Substitutions in a minibinder against flagellar protein FliT

The target, FliT from Acidobacteriota: MSDRAVEEALDELEALLSEPLDQMDGERIGAWHLRFRAALSAAERGRGWVDLVARAHALGGRLDQVLGEAISQRDALRRELDVGGLGARALKAYRPR

The starting binder, 70 residues long: SEEEELIEELEAAIAAAKSSGSSERAFFPLFDFRISLLTKILKDDDEDDEVTRRLYRRARRLYRSFFSSL

Co-folded model of the target and the binder:
Amino acid sequence: MSDRAVEEALDELEALLSEPLDQMDGERIGAWHLRFRAALSAAERGRGWVDLVARAHALGGRLDQVLGEAISQRDALRRELDVGGLGARALKAYRPR
Amino acid sequence: SEEEELIEELEAAIAAAKSSGSSERAFFPLFDFRISLLTKILKDDDEDDEVTRRLYRRARRLYRSFFSSL
């Protein structure tokens, strides 16, 4: 059933978005993203599609919350580095190679 | 720029959804854009933080504008 891939992708996203922000892996979310695009392309939008769309709306809300937290964490880190006299770019330049 | 191209694609998807009357046709492109943005932030891509915030605010505004009309 071609809509099953969409359901599985939403299950995976829910698990990924449940991880603590500092442990979220951008590479895994990027790989998930490719799978989600493929699943949508193959979707038949059959029986149960309305329920899948409702799940996606709920996960979109969680996604917005995670995005807001990620942006806030980045802003807070930048403020700490500015107080210490170094920007994020300057700090990366001091890292050993 | 790649960011401007992403915003233009999102605006086109929203326009197409409005003309077709299908809210899900706008939702999934907005969803897709937000995932791309999160991925960029998590990979610590050294794009300008101001650019990232501007893209997030614009995507959120487009989402709320479209779905508040439903």
């Amino acid at each position: 059933m071609s809509d099953r891939a969409v359901e599985e992708a939403l299950d995976e996203l829910e698990a990924l978005l449940s991880e603590p922000l500092d442990q979220m892996d951008g590479e895994r979310i990027g790989a998930w993203h490719l799978r989600f695009r493929a699943a949508l392309s193959a979707a038949e939008r059959g029986r149960g599609w309305v329920d899948l769309v409702a799940r996606a709306h709920a996960l979109g809300g969680r996604l917005d919350q995670v995005l807001g937290e990620a942006i806030s964490q980045r802003d807070a880190l930048r403020r700490e580095l500015d107080v210490g006299g170094l920007g994020a770019r300057a700090l990366k330049a001091y890292r050993p190679r | 720029s790649e960011e401007e191209e992403l915003i233009e694609e999102l605006e086109a998807a929203i326009a197409a959804a409005k003309s077709s009357g299908s809210s899900e046709r706008a939702f999934f492109p907005l969803f897709d854009f937000r995932i791309s943005l999160l991925t960029k932030i998590l990979k610590d891509d050294d794009e300008d933080d101001e650019v990232t915030r501007r893209l997030y605010r614009r995507a959120r505004r487009l989402y709320r504008s479209f779905f508040s009309s439903l």

The site is a mostly helical surface. Target L13, F36, L40, L63, L67 and I71 offer hydrophobic patches, with charged residues such as R45, D64, R74 and R78 around them. The binder meets it mainly through its second and third helices.

All structures and effects here come from computer prediction, and none has experimental confirmation. Each variant makes one substitution in the incumbent, the best design so far, and is compared with it.

1. Binder S22, in a loop, has no steady contact with the target. Does S22->D improve predicted affinity?

Result: Yes, predicted affinity improves greatly. D22 forms a salt bridge with target R45, and binder R25 no longer sits near that like charge. Better charge pairing probably explains the gain. This variant becomes the incumbent.

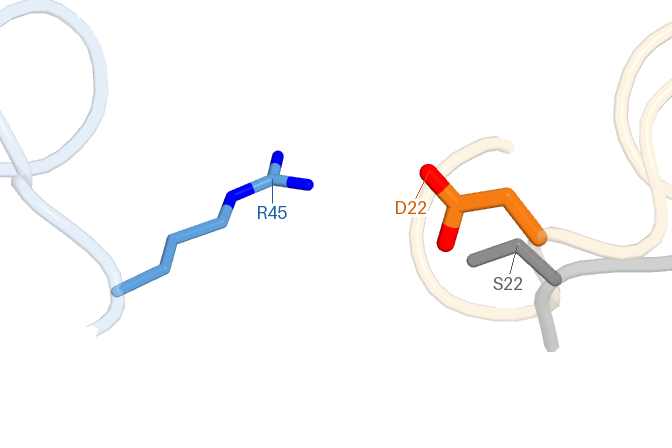
S22->D beside target R45, with the old side chain in gray, the new in orange and target residues in blue. Each close-up shows one of several predicted models, with close polar atoms joined by dashes; the text follows the consensus of the predictions, so the two can differ.

2. Binder Y56, on the third helix, hydrogen-bonds to the backbone of target D64 and packs against L67, G68 and I71. How is modelled binding affected by Y56->R?

Result: Very negatively. Arginine keeps the packing partners but loses the hydrogen bond. A flexible, charged chain probably covers this nonpolar patch less well than a ring.

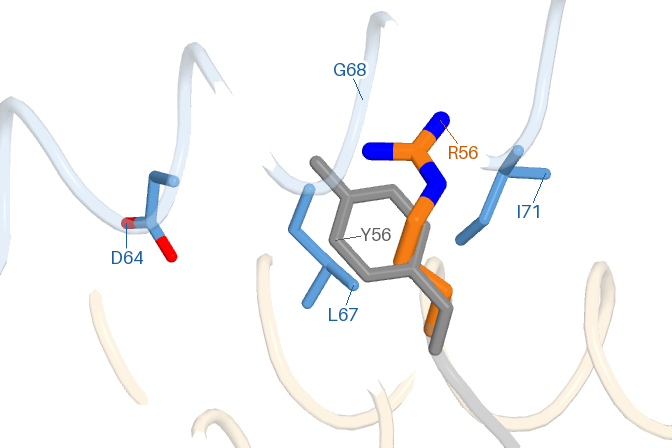
Y56->R with target D64, L67, G68 and I71.

3. Binder I41, on the second helix, rests against target I71. Does I41->A weaken predicted binding?

Result: Yes, it does. A41 makes a backbone hydrogen bond to target R74 but no longer touches I71, suggesting that a methyl group is too short here.

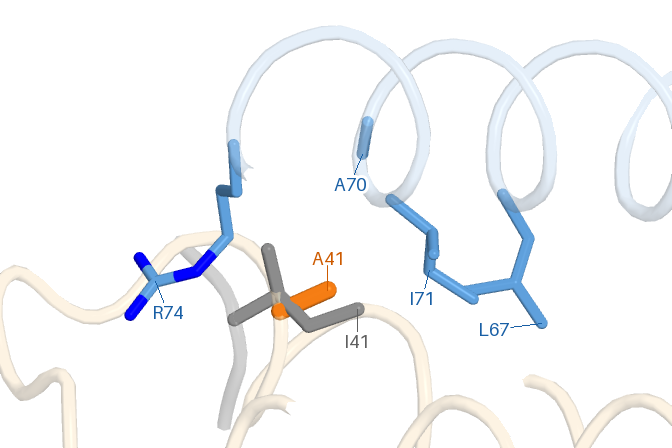
I41->A with target L67, A70, I71 and R74.

4. Binder F28, on the second helix, nestles against target F36, L40 and W49. What verdict does F28->I earn?

Result: Unfavourable; predicted binding falls sharply. Isoleucine touches only L40. It is hydrophobic too, but apparently lacks the reach and flat face to meet the two aromatic residues.

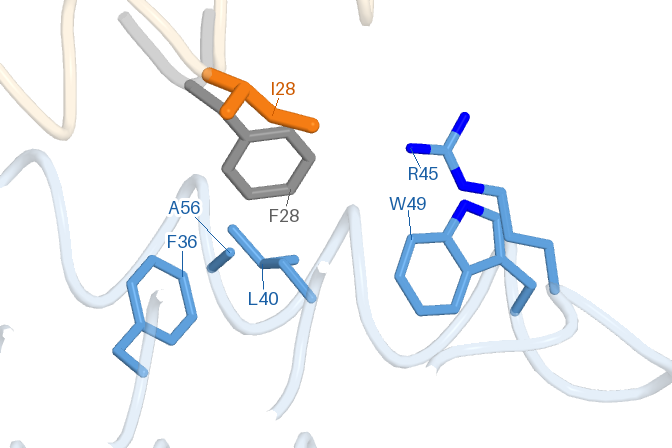
F28->I with target F36, L40, R45, W49 and A56.

5. Binder L42, late in the second helix, touches target M24 and G26. Does L42->F make the binder stickier in the model?

Result: No, it is predicted to be less sticky. The ring keeps M24 and trades G26 for target L21 and A70, while binder D44 and D46 lose salt bridges to target R74. The extra bulk may displace the neighbouring loop.

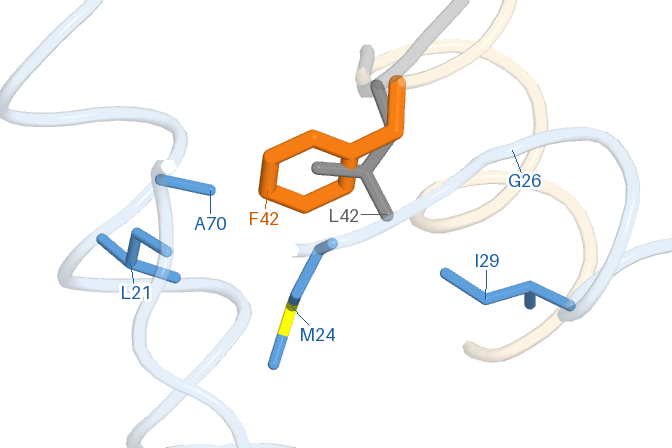
L42->F with target L21, M24, G26, I29 and A70.

6. Binder F31, on the second helix, sits among target L13, W32, F36 and G60. Is the interaction likely to be reinforced by F31->S?

Result: No, it is likely to be badly undermined. The prediction cannot place this variant with confidence, so its contacts are unknown. A small polar side chain presumably leaves the hydrophobic pocket unfilled.

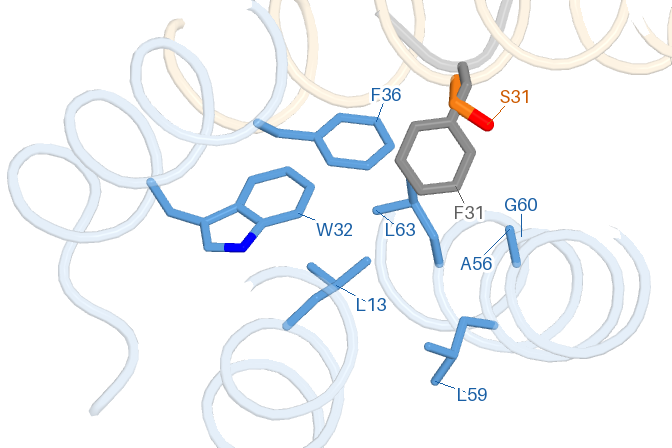
F31->S with target L13, W32, F36, G60 and neighbours.

7. Binder T39, on the second helix, only grazes target G26, I29 and G30. Does T39->D improve predicted affinity?

Result: No, predicted affinity drops. Aspartate grazes the same residues, so the contacts do not explain the loss. An unpaired charge beside a nonpolar surface may be costly.

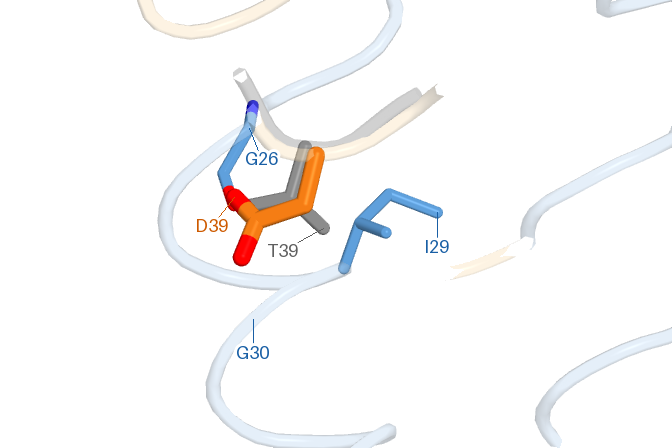
T39->D with target G26, I29 and G30.

8. Binder Y63, on the third helix, packs against target H57 and hydrogen-bonds to it. How is modelled binding affected by Y63->Q?

Result: Negatively. Glutamine loses both contacts and merely brushes target D64. Tyrosine's ring and hydroxyl seem better suited to the histidine.

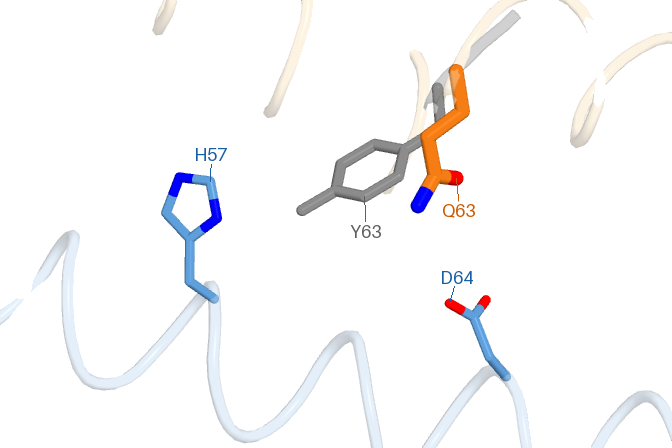
Y63->Q with target H57 and D64.

9. Binder D49, at the start of the third helix, forms a salt bridge with target R74 and leans on R78. Does D49->S weaken predicted binding?

Result: No, it strengthens it greatly in the prediction. Serine hydrogen-bonds to target R78, while both this position and binder D44 lose salt bridges to R74. The contacts do not readily explain the gain, though an acid-rich stretch of binder may benefit from less charge repulsion. This variant becomes the incumbent.

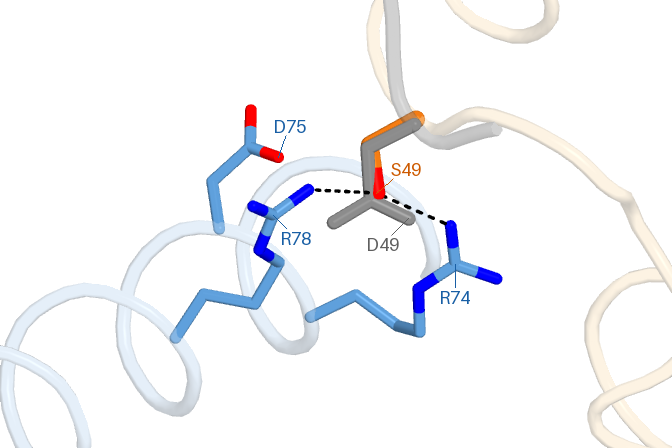
D49->S with target R74, D75 and R78.

10. Binder E24, early in the second helix, forms a salt bridge with target R45, hydrogen-bonds to W49 and packs against W49 and V53. What verdict does E24->D earn?

Result: Favourable; predicted binding goes up. Aspartate keeps both polar bonds and the V53 contact. Binder F28, F31 and I41 gain contacts with target V53, L63 and R74 respectively, so the shorter acid may let the helix settle more snugly. This variant becomes the incumbent.

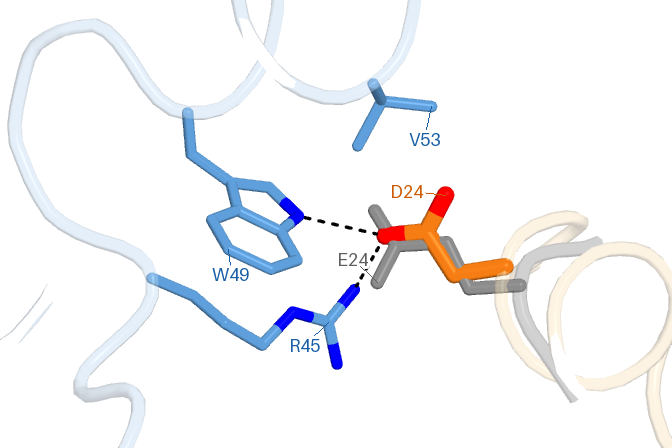
E24->D with target R45, W49 and V53.

11. Binder I41 now packs against target A70, I71 and R74. Does I41->A make this incumbent stickier in the model?

Result: No, it is predicted to be far less sticky. Alanine scarcely reaches the target, and binder K43 loses its salt bridge to target E27. The penalty exceeds the earlier one, perhaps because isoleucine now has more packing to lose.

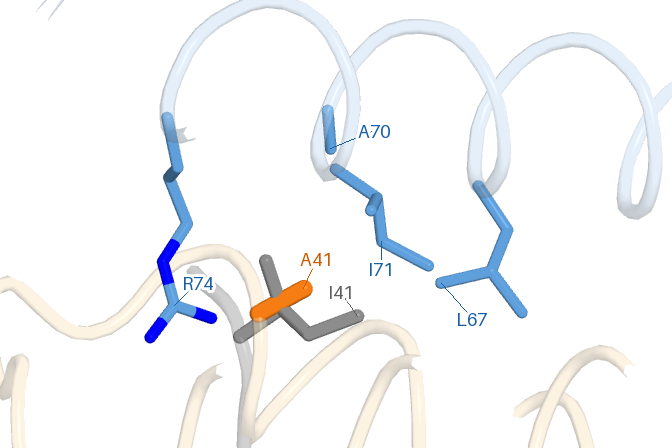
I41->A with target L67, A70, I71 and R74.

12. Binder T52, on the third helix, touches target I71. Is the interaction likely to be reinforced by T52->I?

Result: No, it is likely to be undermined. Isoleucine finds no new partner, and binder D46 loses its salt bridge to target R74 and its backbone hydrogen bond to R78. The larger side chain may disturb that loop.

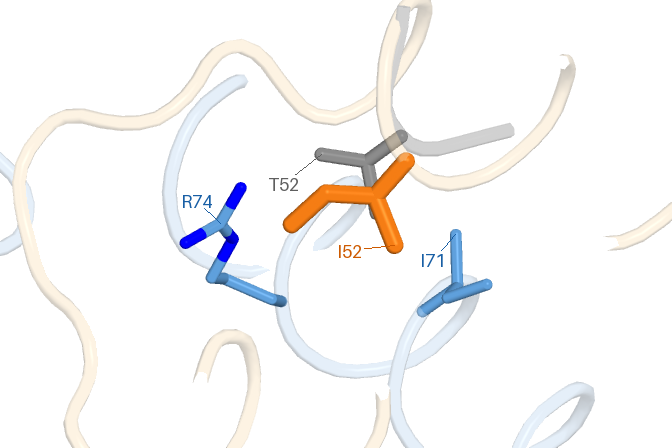
T52->I with target I71 and R74.

13. Binder Y56 still hydrogen-bonds to the backbone of target D64, and packs against D64, L67, G68 and I71. Does Y56->R improve predicted affinity in this background?

Result: No, predicted affinity drops steeply. Arginine keeps the hydrogen bond this time and adds a salt bridge to D64, but loses I71. Binder R34 loses its own bridge to D64, and binder D24 its polar bonds. Both arginine variants suggest that the ring matters beyond its hydrogen bond.

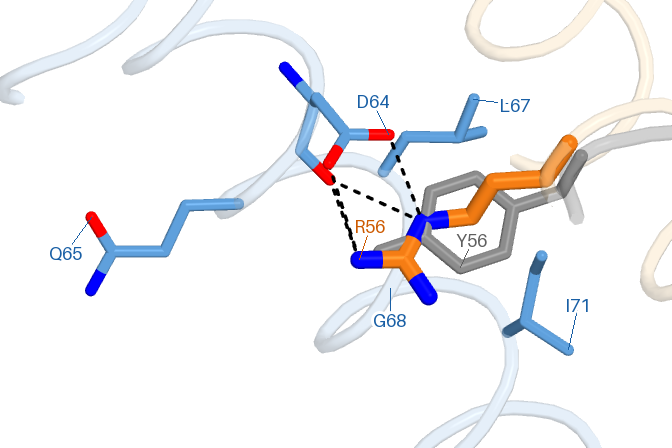
Y56->R with target D64, Q65, L67, G68 and I71.

14. Binder R34, on the second helix, lies along target L63, D64 and L67 and forms a salt bridge with D64. How is modelled binding affected by R34->T?

Result: Very negatively. Threonine touches only L63, and binder Y56 loses its hydrogen bond to target D64. Arginine probably serves twice over, packing with its stem and pairing with its charged tip.

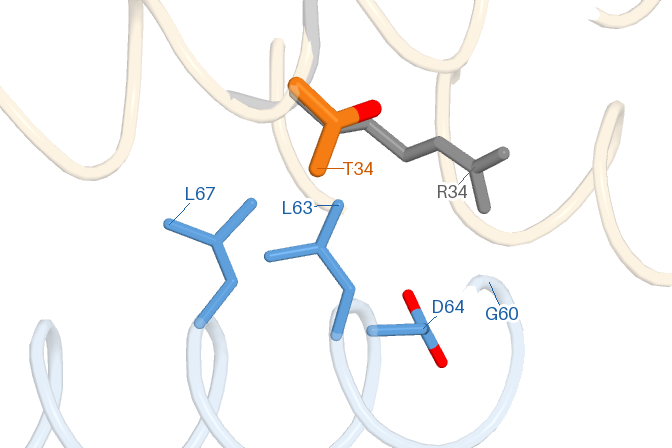
R34->T with target G60, L63, D64 and L67.

15. Binder I35, midway along the second helix, contacts target L13, W32, H33 and L63. Does I35->A weaken predicted binding?

Result: Yes, it does. Alanine retains W32 and H33 but loses both leucines, probably leaving a gap in the hydrophobic core of the interface.

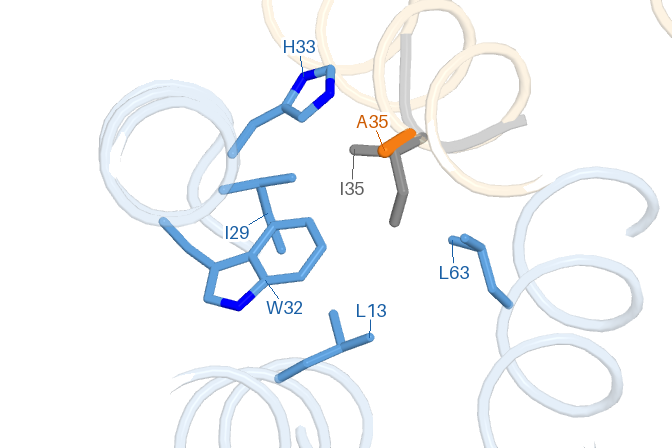
I35->A with target L13, I29, W32, H33 and L63.

16. Binder D24 pairs with target R45, hydrogen-bonds to W49 and touches V53. What verdict does D24->P earn?

Result: Unfavourable; predicted binding falls a long way. Proline keeps only V53, and binder R25 again approaches the like charge of target R45. Losing the polar bonds that both glutamate and aspartate make is the likely cause.

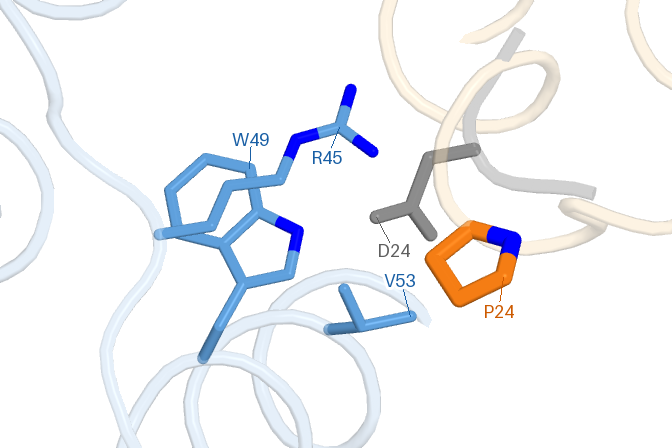
D24->P with target R45, W49 and V53.

17. Binder R34 retains its salt bridge to target D64 and its packing on L63, D64 and L67. Does R34->W make the binder stickier in the model?

Result: No, it is predicted to be much less sticky. Tryptophan touches all three and target G60 too, but forms no salt bridge. As with threonine, binder I35 and L38 lose packing contacts. Bulk apparently cannot replace a slender, charged side chain here.

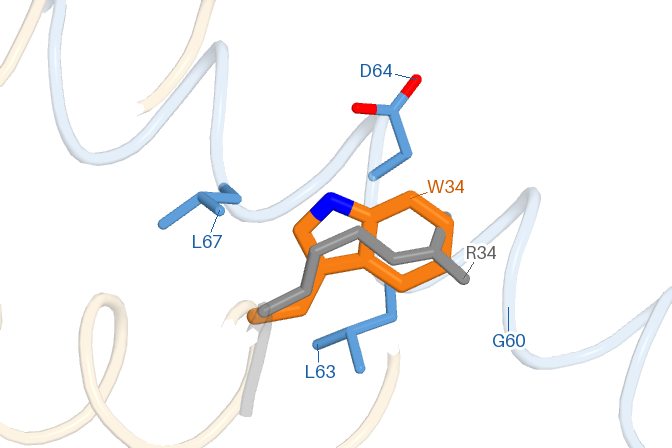
R34->W with target G60, L63, D64 and L67.

18. Binder F28 now packs against target F36, L40, W49 and V53. Is the interaction likely to be reinforced by F28->V?

Result: No, it is likely to be severely undermined. Valine, like isoleucine, reaches only L40, which again suggests that this pocket needs a large ring.

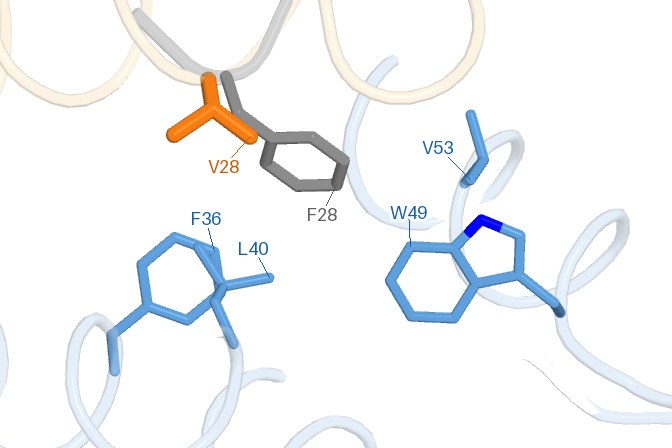
F28->V with target F36, L40, W49 and V53.

The best design carries S22->D, E24->D and D49->S. It is predicted to bind far better than the start, and its interface is modelled with confidence.

Its sequence: SEEEELIEELEAAIAAAKSSGDSDRAFFPLFDFRISLLTKILKDDDEDSEVTRRLYRRARRLYRSFFSSL

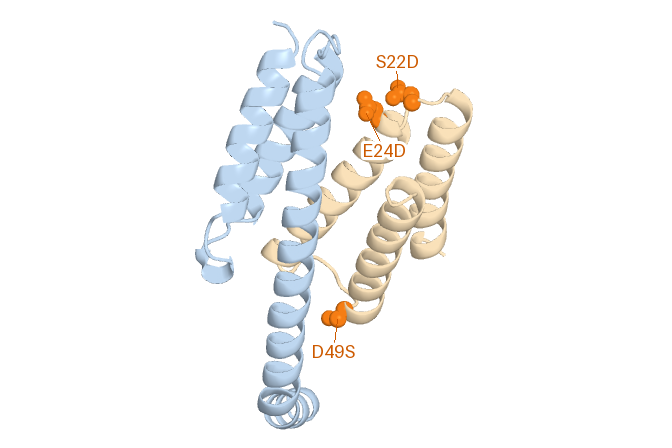
The whole final complex, with the target pale blue, the binder pale orange and side chains that differ from the start as orange spheres.

What does this target want from a binder? The predictions favor a hydrophobic second helix, with phenylalanines at binder positions 28 and 31 filling the pockets around target F36, and isoleucines at 35 and 41 reaching target L63 and I71. They favor arginine at binder 34 to pair with target D64, and tyrosines at binder 56 and 63 against target L67 and H57 respectively. At the edges, they favor aspartates at binder 22 and 24 facing target R45, and serine at binder 49 beside target R78.

The changes to avoid, by these predictions, are shrinking the hydrophobic anchors, replacing the tyrosines with flexible polar chains, removing the charges at binder 24 or 34, placing an acid at 39, and adding bulk at 42 or 52.